Designing a small binder for a DUF5643 domain

The target is a DUF5643 domain-containing protein from an unclassified Paraclostridium.

Target sequence: MNGEWVFEFKTDRKDLELDTKSLKLNQSFELGKDETITLKEYRTNALGPNIIYDRNIHNKDLVSYDIKLLGKDNLGNDVEFYLINANENKGKLTLSNLEENLDKNATELKLVPYAAKQPNTSGKMSDDFKKIGDAFTINLNELK

Starting binder: SNLYFYVDLKERKVYFPDKNGNIRSRKLIDEVVDALRKASPEGQEALLEELAEKIELYIRRFLQ

This is the structural model for those sequences.
Amino acid sequence: MNGEWVFEFKTDRKDLELDTKSLKLNQSFELGKDETITLKEYRTNALGPNIIYDRNIHNKDLVSYDIKLLGKDNLGNDVEFYLINANENKGKLTLSNLEENLDKNATELKLVPYAAKQPNTSGKMSDDFKKIGDAFTINLNELK
Amino acid sequence: SNLYFYVDLKERKVYFPDKNGNIRSRKLIDEVVDALRKASPEGQEALLEELAEKIELYIRRFLQ
């Protein structure tokens, strides 16, 4: 049925059996002395790619960090991943653009990780992002 | 989090309120529209939940 929908959704549901392709990642980055993050999976469907990372929290005074990955595909298009949500164990990043997906001919992403410390008591988002690691590459030909 | 939004498959658009309650719209990419038309009810629900997450991110970061 090609109907119109009005929806109210919670955003904490499990991923379902969508037509999903994925590849494994294993890049780690330090967030000061507070936390190590490890990228574990690049996962894509009709809505575009998500990157899943694991958290290893060292500092018991739990400090919230915002994460982004900025770079380009091999065709020269800008590619930017932003944090959707995180819990104590994992975080999820997605592309910033609602109106465009990755170029379907892209075969490689080269991304640089950034993070910002988020002691937000007034509702403001941090804009003090710092580079937390070297550029790394995701080979999209590895998608299965 | 709770988000109200409206998907119009004929127009290939999604409508949603920003932080001030003003209704905004954005184009849905053709792949998303095609996927919604073909999906089972369970697949549609999953896609719409992921779309809701992307809309919330967009509002938070890009609609001041």

Every structure and binding effect here comes from computation rather than measurement.

Round 1. With R37Q/E53R, the interface is predicted to become weaker. Position 37, in the binder's first helix, has no lasting contact in either form. E53, in the second helix, lies against target I84 and forms a salt bridge with target K92. Arginine keeps the I84 contact but loses the bridge, and the binder shifts. Putting a positive charge near a lysine is the likely problem, so the starting design remains the running best.

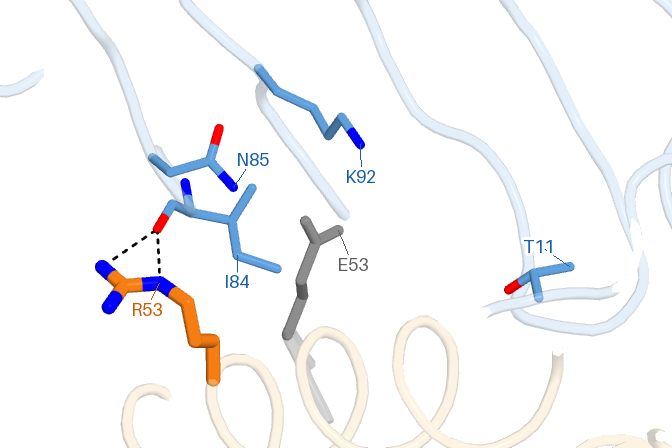
E53R near target I84, N85 and K92, with the old side chain in gray, the new one in orange and target residues in blue. Only one of the repeated predictions is pictured each time, with dashes for its possible hydrogen bonds; some don't hold up in repeat predictions, and the text doesn't count them.

Round 2. In the model, K27R/K54H looks like a step backward. Position 27, on the binder's third strand, still touches target E99 but loses a backbone hydrogen bond to it. K54, in the second helix, hydrogen-bonds to target T94 and the backbone of L95. Histidine rests against target L47 and T94 and makes neither bond, perhaps because it lacks lysine's reach. Either mutation could be responsible, and both are dropped.

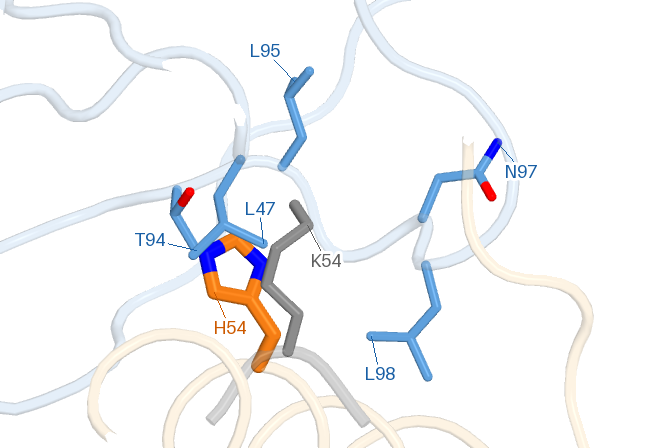
K54H with target L47, T94, L95 and L98.

Round 3. R24V/I29P is predicted to bind better than the running best. Position 24, on the third strand, stays clear of the target. In the following binder loop, proline meets the same target residues as isoleucine: E99, E100 and N101. Nearby, binder F16 gains a contact with target L98, and binder E31 a hydrogen bond to N101, while several contacts near the binder's N-terminus disappear. Proline may stiffen the loop in a useful shape, though its effect cannot be separated from that of R24V. Both carry forward.

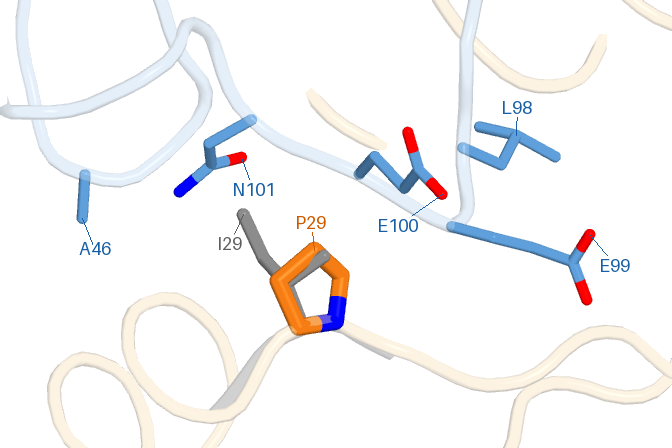
I29P beside target E99, E100 and N101.

Round 4. The computed affinity of L48A/E49D trails that of the running best. Both sites lie in the binder's second helix. L48 has no stable contact, whereas alanine reaches target F7 and F9 as the binder repositions. The shorter aspartate gives up E49's faint touch on target R13. Binder F16 also leaves target L98, and binder L51 leaves target L47, so the new contacts may come at the expense of more useful ones. The pair is set aside.

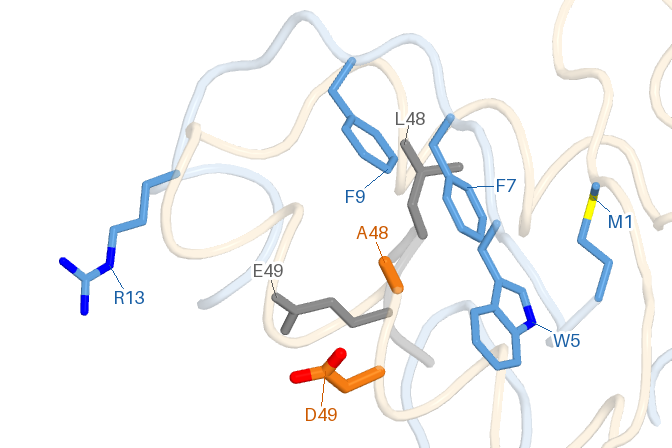
L48A/E49D with target F7, F9 and R13.

Round 5. For L48V/K54H, predicted affinity is far lower than the running best's. Valine at 48 makes no regular target contact, just like leucine. Histidine again sits against target L47 and T94, losing lysine's hydrogen bond to the L95 backbone, and binder P29 slips off target N101. The lost bond may matter, and valine is also a poorer helix former than leucine. Neither is kept.

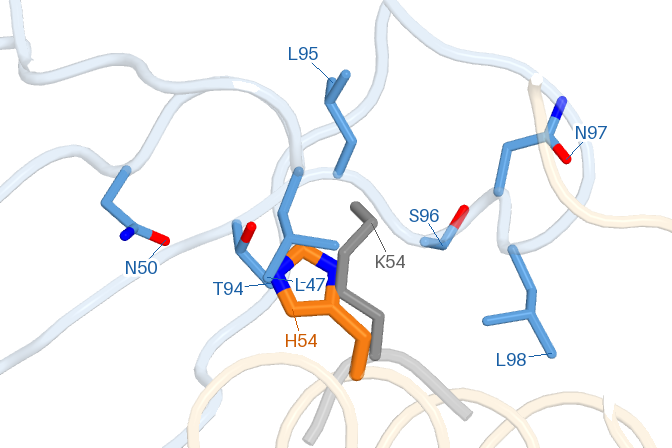
K54H with target L47, N50, T94 and L95.

Round 6. K27M/K54R brings a predicted loss in affinity. Methionine preserves the backbone hydrogen bond from position 27 to target E99. Arginine keeps the positive charge at 54 but bonds to the backbones of target L47 and N97 instead of L95. Charge alone may therefore be insufficient at 54, although removing binder K27's charge near an acidic target loop could also hurt. The running best stands.

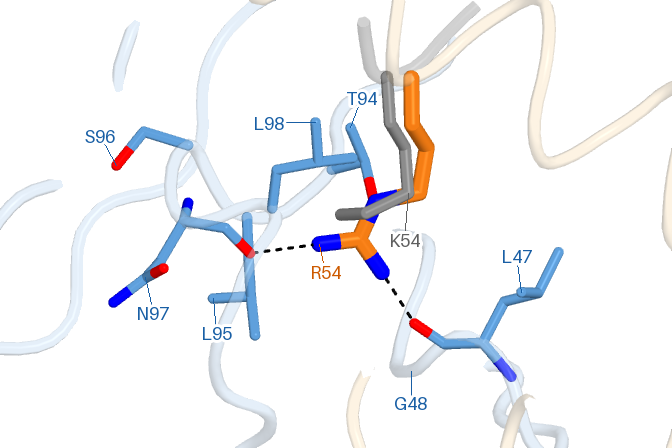
K54R among target L47, L95 and N97.

Round 7. With L51D/R61T, the interface is expected to become much weaker. In the running best's second helix, L51 nestles against target L47, while R61 lies on target Y82 and forms a salt bridge with D66. The variant has no reliably placed complex, so its contacts are unknown. A charge against a leucine and the loss of a long, basic side chain are both plausible costs. The pair is discarded.

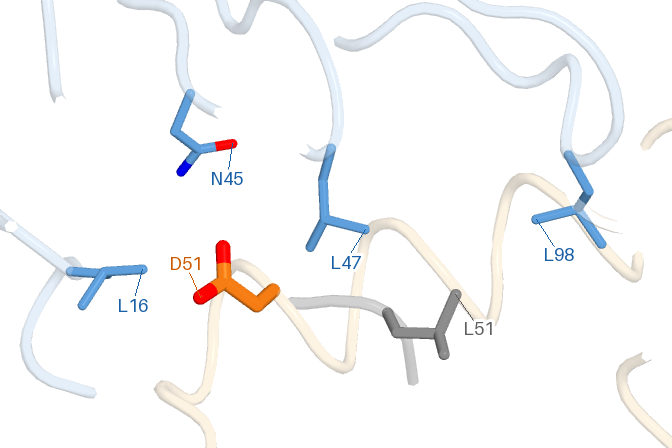
L51D near target L16, N45, L47 and L98, with the variant overlaid on the earlier design's pose.

Round 8. Honestly, F16N/G43A looks like a big step backward in the prediction. F16, on the binder's second strand, covers target L98, a contact the small, polar asparagine does not maintain. Alanine at 43, in the second helix, adds only a graze with target L18. Binder K27's bond to target E99 and binder L51's contact with target L47 also vanish. Losing the phenyl ring is a reasonable suspect, and neither mutation stays.

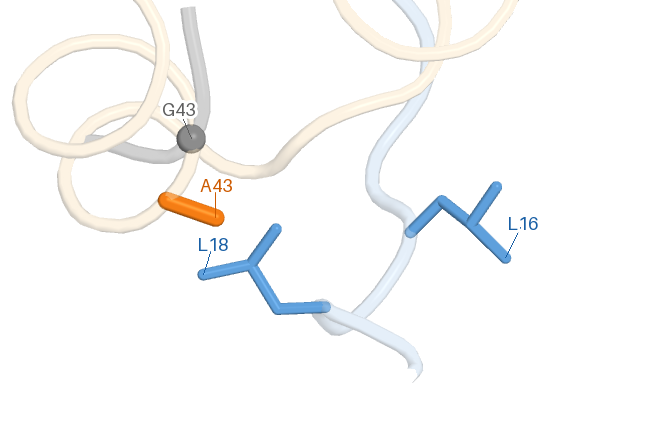
G43A near target L16 and L18.

Round 9. Y4N/K54L is predicted to bind far worse than the running best. Position 4, in the binder's opening loop, is off the target before and after. Leucine at 54 fits against target L47, T94 and L98, but its side chain cannot hydrogen-bond. The binder moves, and its P29 loses the whole target stretch from E99 to N101. Greasy contact seems a poor replacement for lysine's polar tip, and the running best is unchanged.

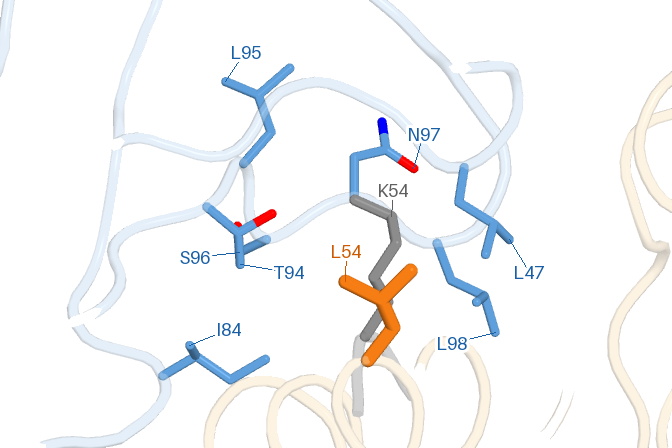
K54L against target L47, T94 and L98.

Round 10. The computed affinity of Y4P/V32A exceeds that of the running best. Proline at 4 remains away from the target. In the first helix, V32 presses on target L47, whereas alanine only brushes A46 and L47. Binder R26 picks up target L98, and binder L57 loses target S96. These contacts do not clearly explain the gain, though alanine's preference for helices might help. Both mutations join the running best.

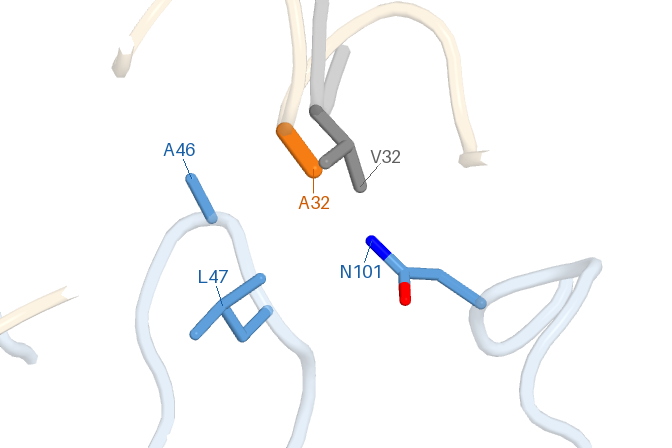
V32A beside target A46, L47 and N101.

Round 11. For A32Q/K54R, predicted affinity is lower. Glutamine at 32 lies against target L47 and adds hydrogen bonds to its backbone and to N101. Arginine at 54 gives up lysine's bond to target T94 and again turns to the L47 and N97 backbones, while binder R26 loses target L98. Extra hydrogen bonds evidently do not guarantee a better design. K54R, shared with round 6, is the natural suspect, and both mutations are dropped.

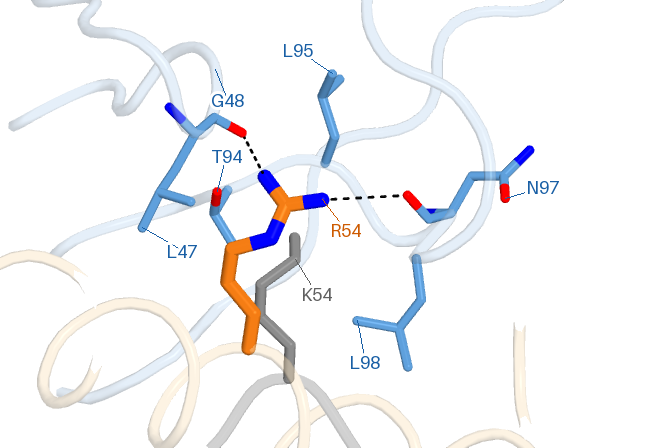
K54R with target L47, T94 and N97.

Round 12. L47R/F62L brings a large predicted loss in affinity. The binder's own L47, in the second helix, touches target L18 and L47. Arginine keeps the latter contact and forms a salt bridge with target D19. Near the binder's C-terminus, F62 rests on target Y82 and S96, but leucine holds neither. The pose changes, pulling binder F16 and R26 off target L98. The new bridge apparently cannot repay the lost packing, so the pair is rejected.

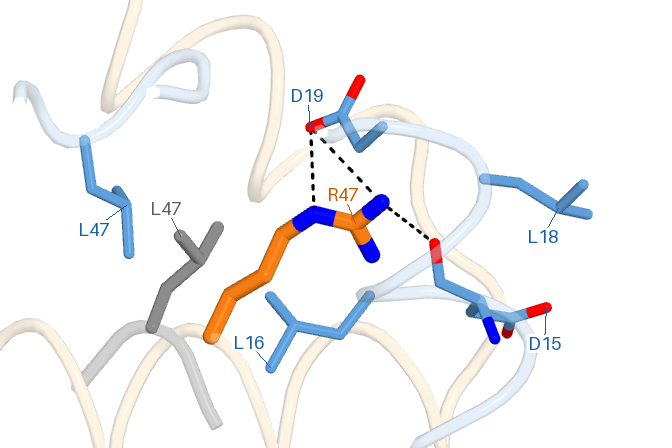
Binder L47R with target L18, D19 and L47.

Round 13. With L51F/R61N, the interface is predicted to weaken. Phenylalanine at 51 spans target L47 and L98, where leucine meets only L47. Asparagine at 61 stays on target Y82 but loses the D66 salt bridge. The binder shifts, and its F16 and R26 again leave target L98. The larger ring may displace them, or the missing charge may loosen the helix's hold. The running best stays.

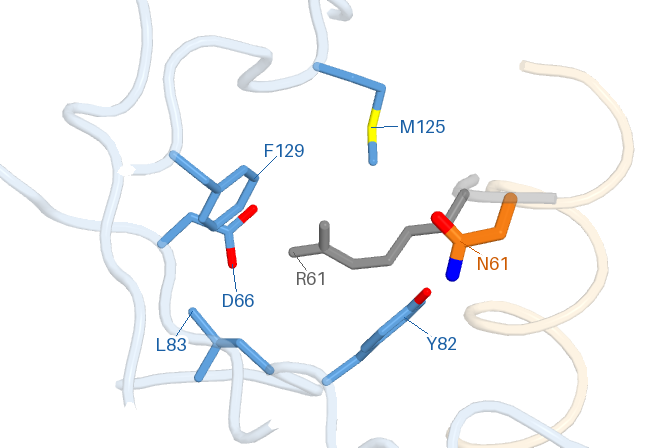
R61N near target D66 and Y82.

Round 14. In the model, N20K/L57A looks like an improvement. Position 20 is in a binder loop with no persistent target contact. At 57, in the second helix, leucine touches target Y82, yet the smaller alanine touches both Y82 and I84. Binder K54 gains a contact with target L47 and a hydrogen bond to N50, though binder R60 loses its bond to the L83 backbone. Less bulk may let the helix settle closer, and lysine at 20 could suit the acidic target from a distance. Both are carried forward.

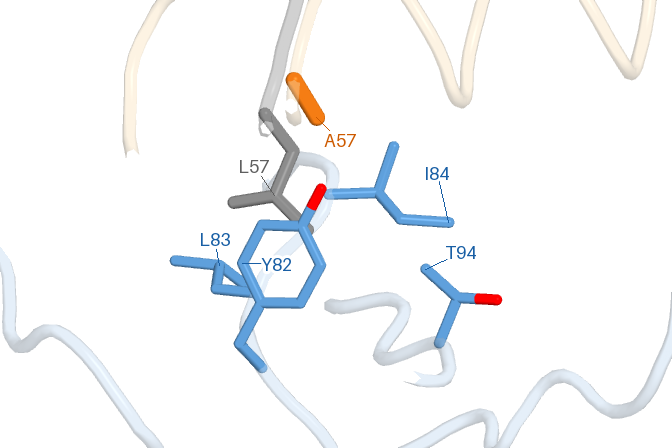
L57A facing target Y82 and I84.

Round 15. V24K/A57F is expected to bind less well than the running best. Position 24 still makes no lasting contact. Phenylalanine at 57 keeps target Y82 and I84 and adds T94, but binder K54 loses its bond to target N50, and binder K27 its packing against E99. Together with round 14, this suggests that a small residue at 57 leaves room for its neighbours, although neither round tests it alone. A57 and V24 remain.

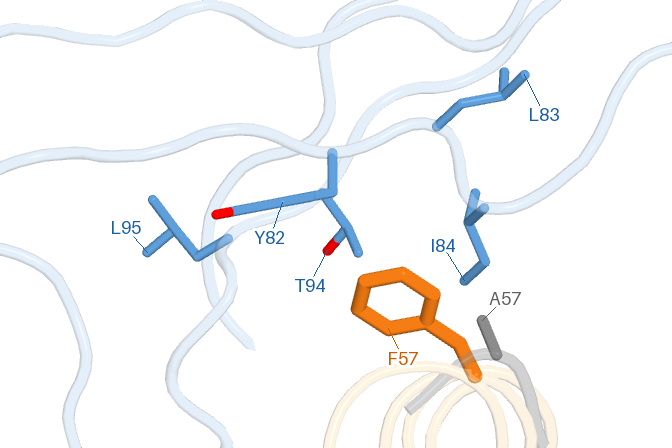
A57F against target Y82, I84 and T94.

Round 16. The computed affinity of F16Y/S40I falls far below that of the running best. Tyrosine adds just a hydroxyl at 16, yet the contact with target L98 disappears. Isoleucine at 40, in the loop between the binder's helices, reaches target W5, where serine has no stable partner. As in round 8, a large loss accompanies a more polar residue at 16, hinting that the site needs a nonpolar ring. Neither mutation is retained.

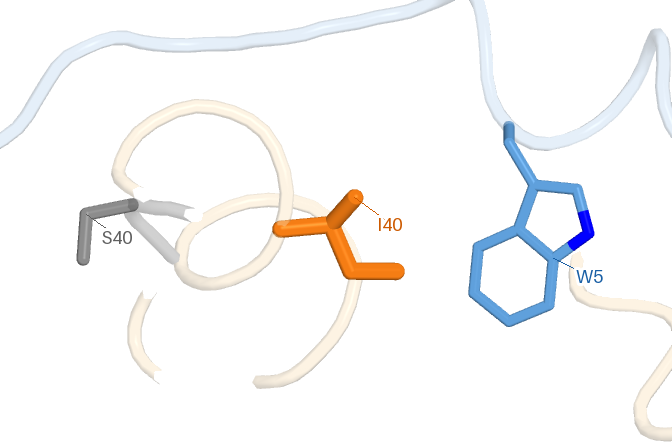
S40I near target W5, with the old binder overlaid on the new pose.

Round 17. For E31Y/E50V, predicted affinity is far lower. In the running best, E31 in the first helix hydrogen-bonds to target N101. E50 in the second helix bonds to target N45 and N50 while lying against L47. No trustworthy pose emerges for the variant. Valine cannot make E50's side-chain bonds and tyrosine would reshape the N101 contact, so either could be costly. Both glutamates stay.

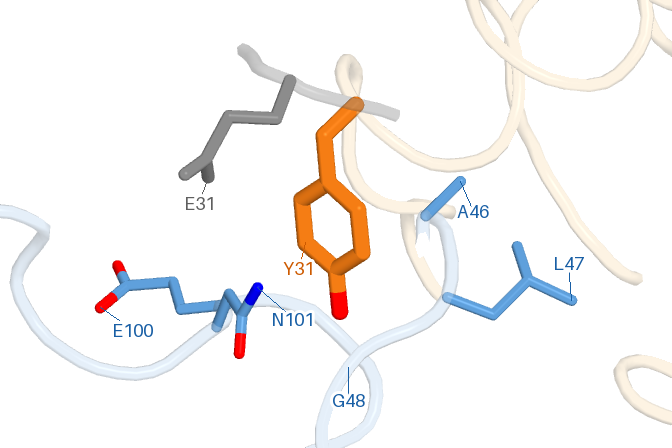
E31Y near target A46, L47, E100 and N101.

Round 18. S40K/L47W brings essentially no change in predicted affinity. Lysine at 40 just grazes target D15. Tryptophan at binder position 47 gives up target L18 but spreads across D15, L16, D19, N45, A46 and L47. The binder shifts, its E49 forming a salt bridge with target R13 while its E50 loses the bond to N50. Gains and losses may cancel, and the running best is not replaced.

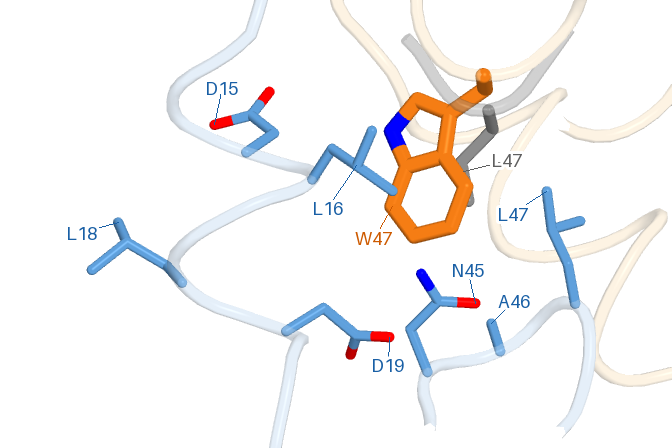
Binder L47W among target D15, L16, D19, N45, A46 and L47.

Round 19. With R26M/K54E, the interface is predicted to become much weaker. In the running best, R26 on the third strand lies against target L98 and E99, and K54 touches target L47 while bonding to N50 and T94. The variant cannot be placed with confidence. Glutamate cannot donate lysine's hydrogen bonds, and both mutations remove positive charge near the target's acidic loop, which may explain the result. Neither is kept.

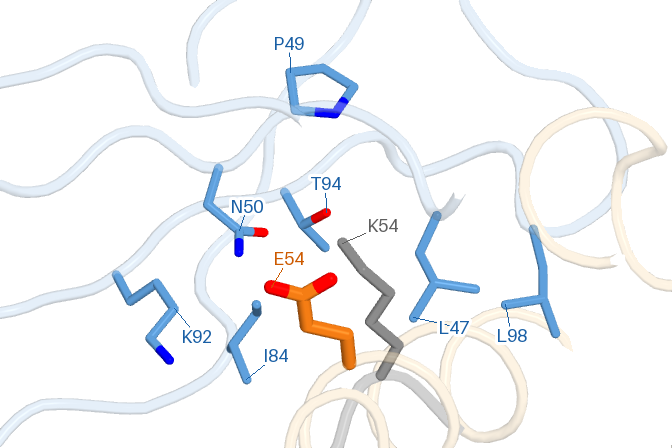
K54E near target L47, N50 and T94, with the variant overlaid on the earlier design's pose.

The best design overall comes from round 14 and carries Y4P/N20K/R24V/I29P/V32A/L57A. It is predicted to bind far better than the start, with a confidently modelled interface.

Final binder: SNLPFYVDLKERKVYFPDKKGNIVSRKLPDEAVDALRKASPEGQEALLEELAEKIEAYIRRFLQ

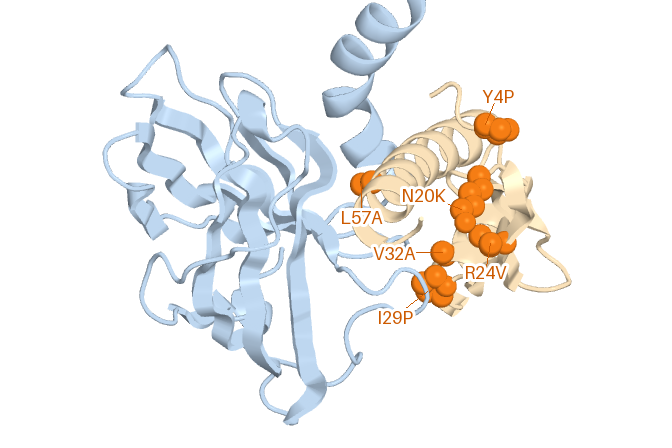
The final complex, with the target in pale blue, the binder in pale orange and side chains changed from the start as orange spheres.

So what does this target want? Mutations always come in pairs, so preferences at single positions are inferences. The predictions favor nonpolar cover for two target leucines: binder F16, R26 and Y58 around L98, and a hydrophobic residue at binder position 47 against target L47. They also favor well-placed polar groups in the second helix. Binder E50 bonds to target N45 and N50, binder E53 pairs with K92, and binder K54 bonds to N50 and T94. Every variant that replaces this lysine fares worse, even with arginine.

Around target Y82, the predictions favor a small residue at binder position 57, arginine at 61 (finally paired with target D127) and phenylalanine at 62. Along the target's E99 to N101 loop, they favor binder K27, P29 and E31, with alanine nearby at 32. They argue against polar replacements at 16, charge reversals at 53 or 54, an acid at 51, and added bulk that wins new contacts while disturbing these.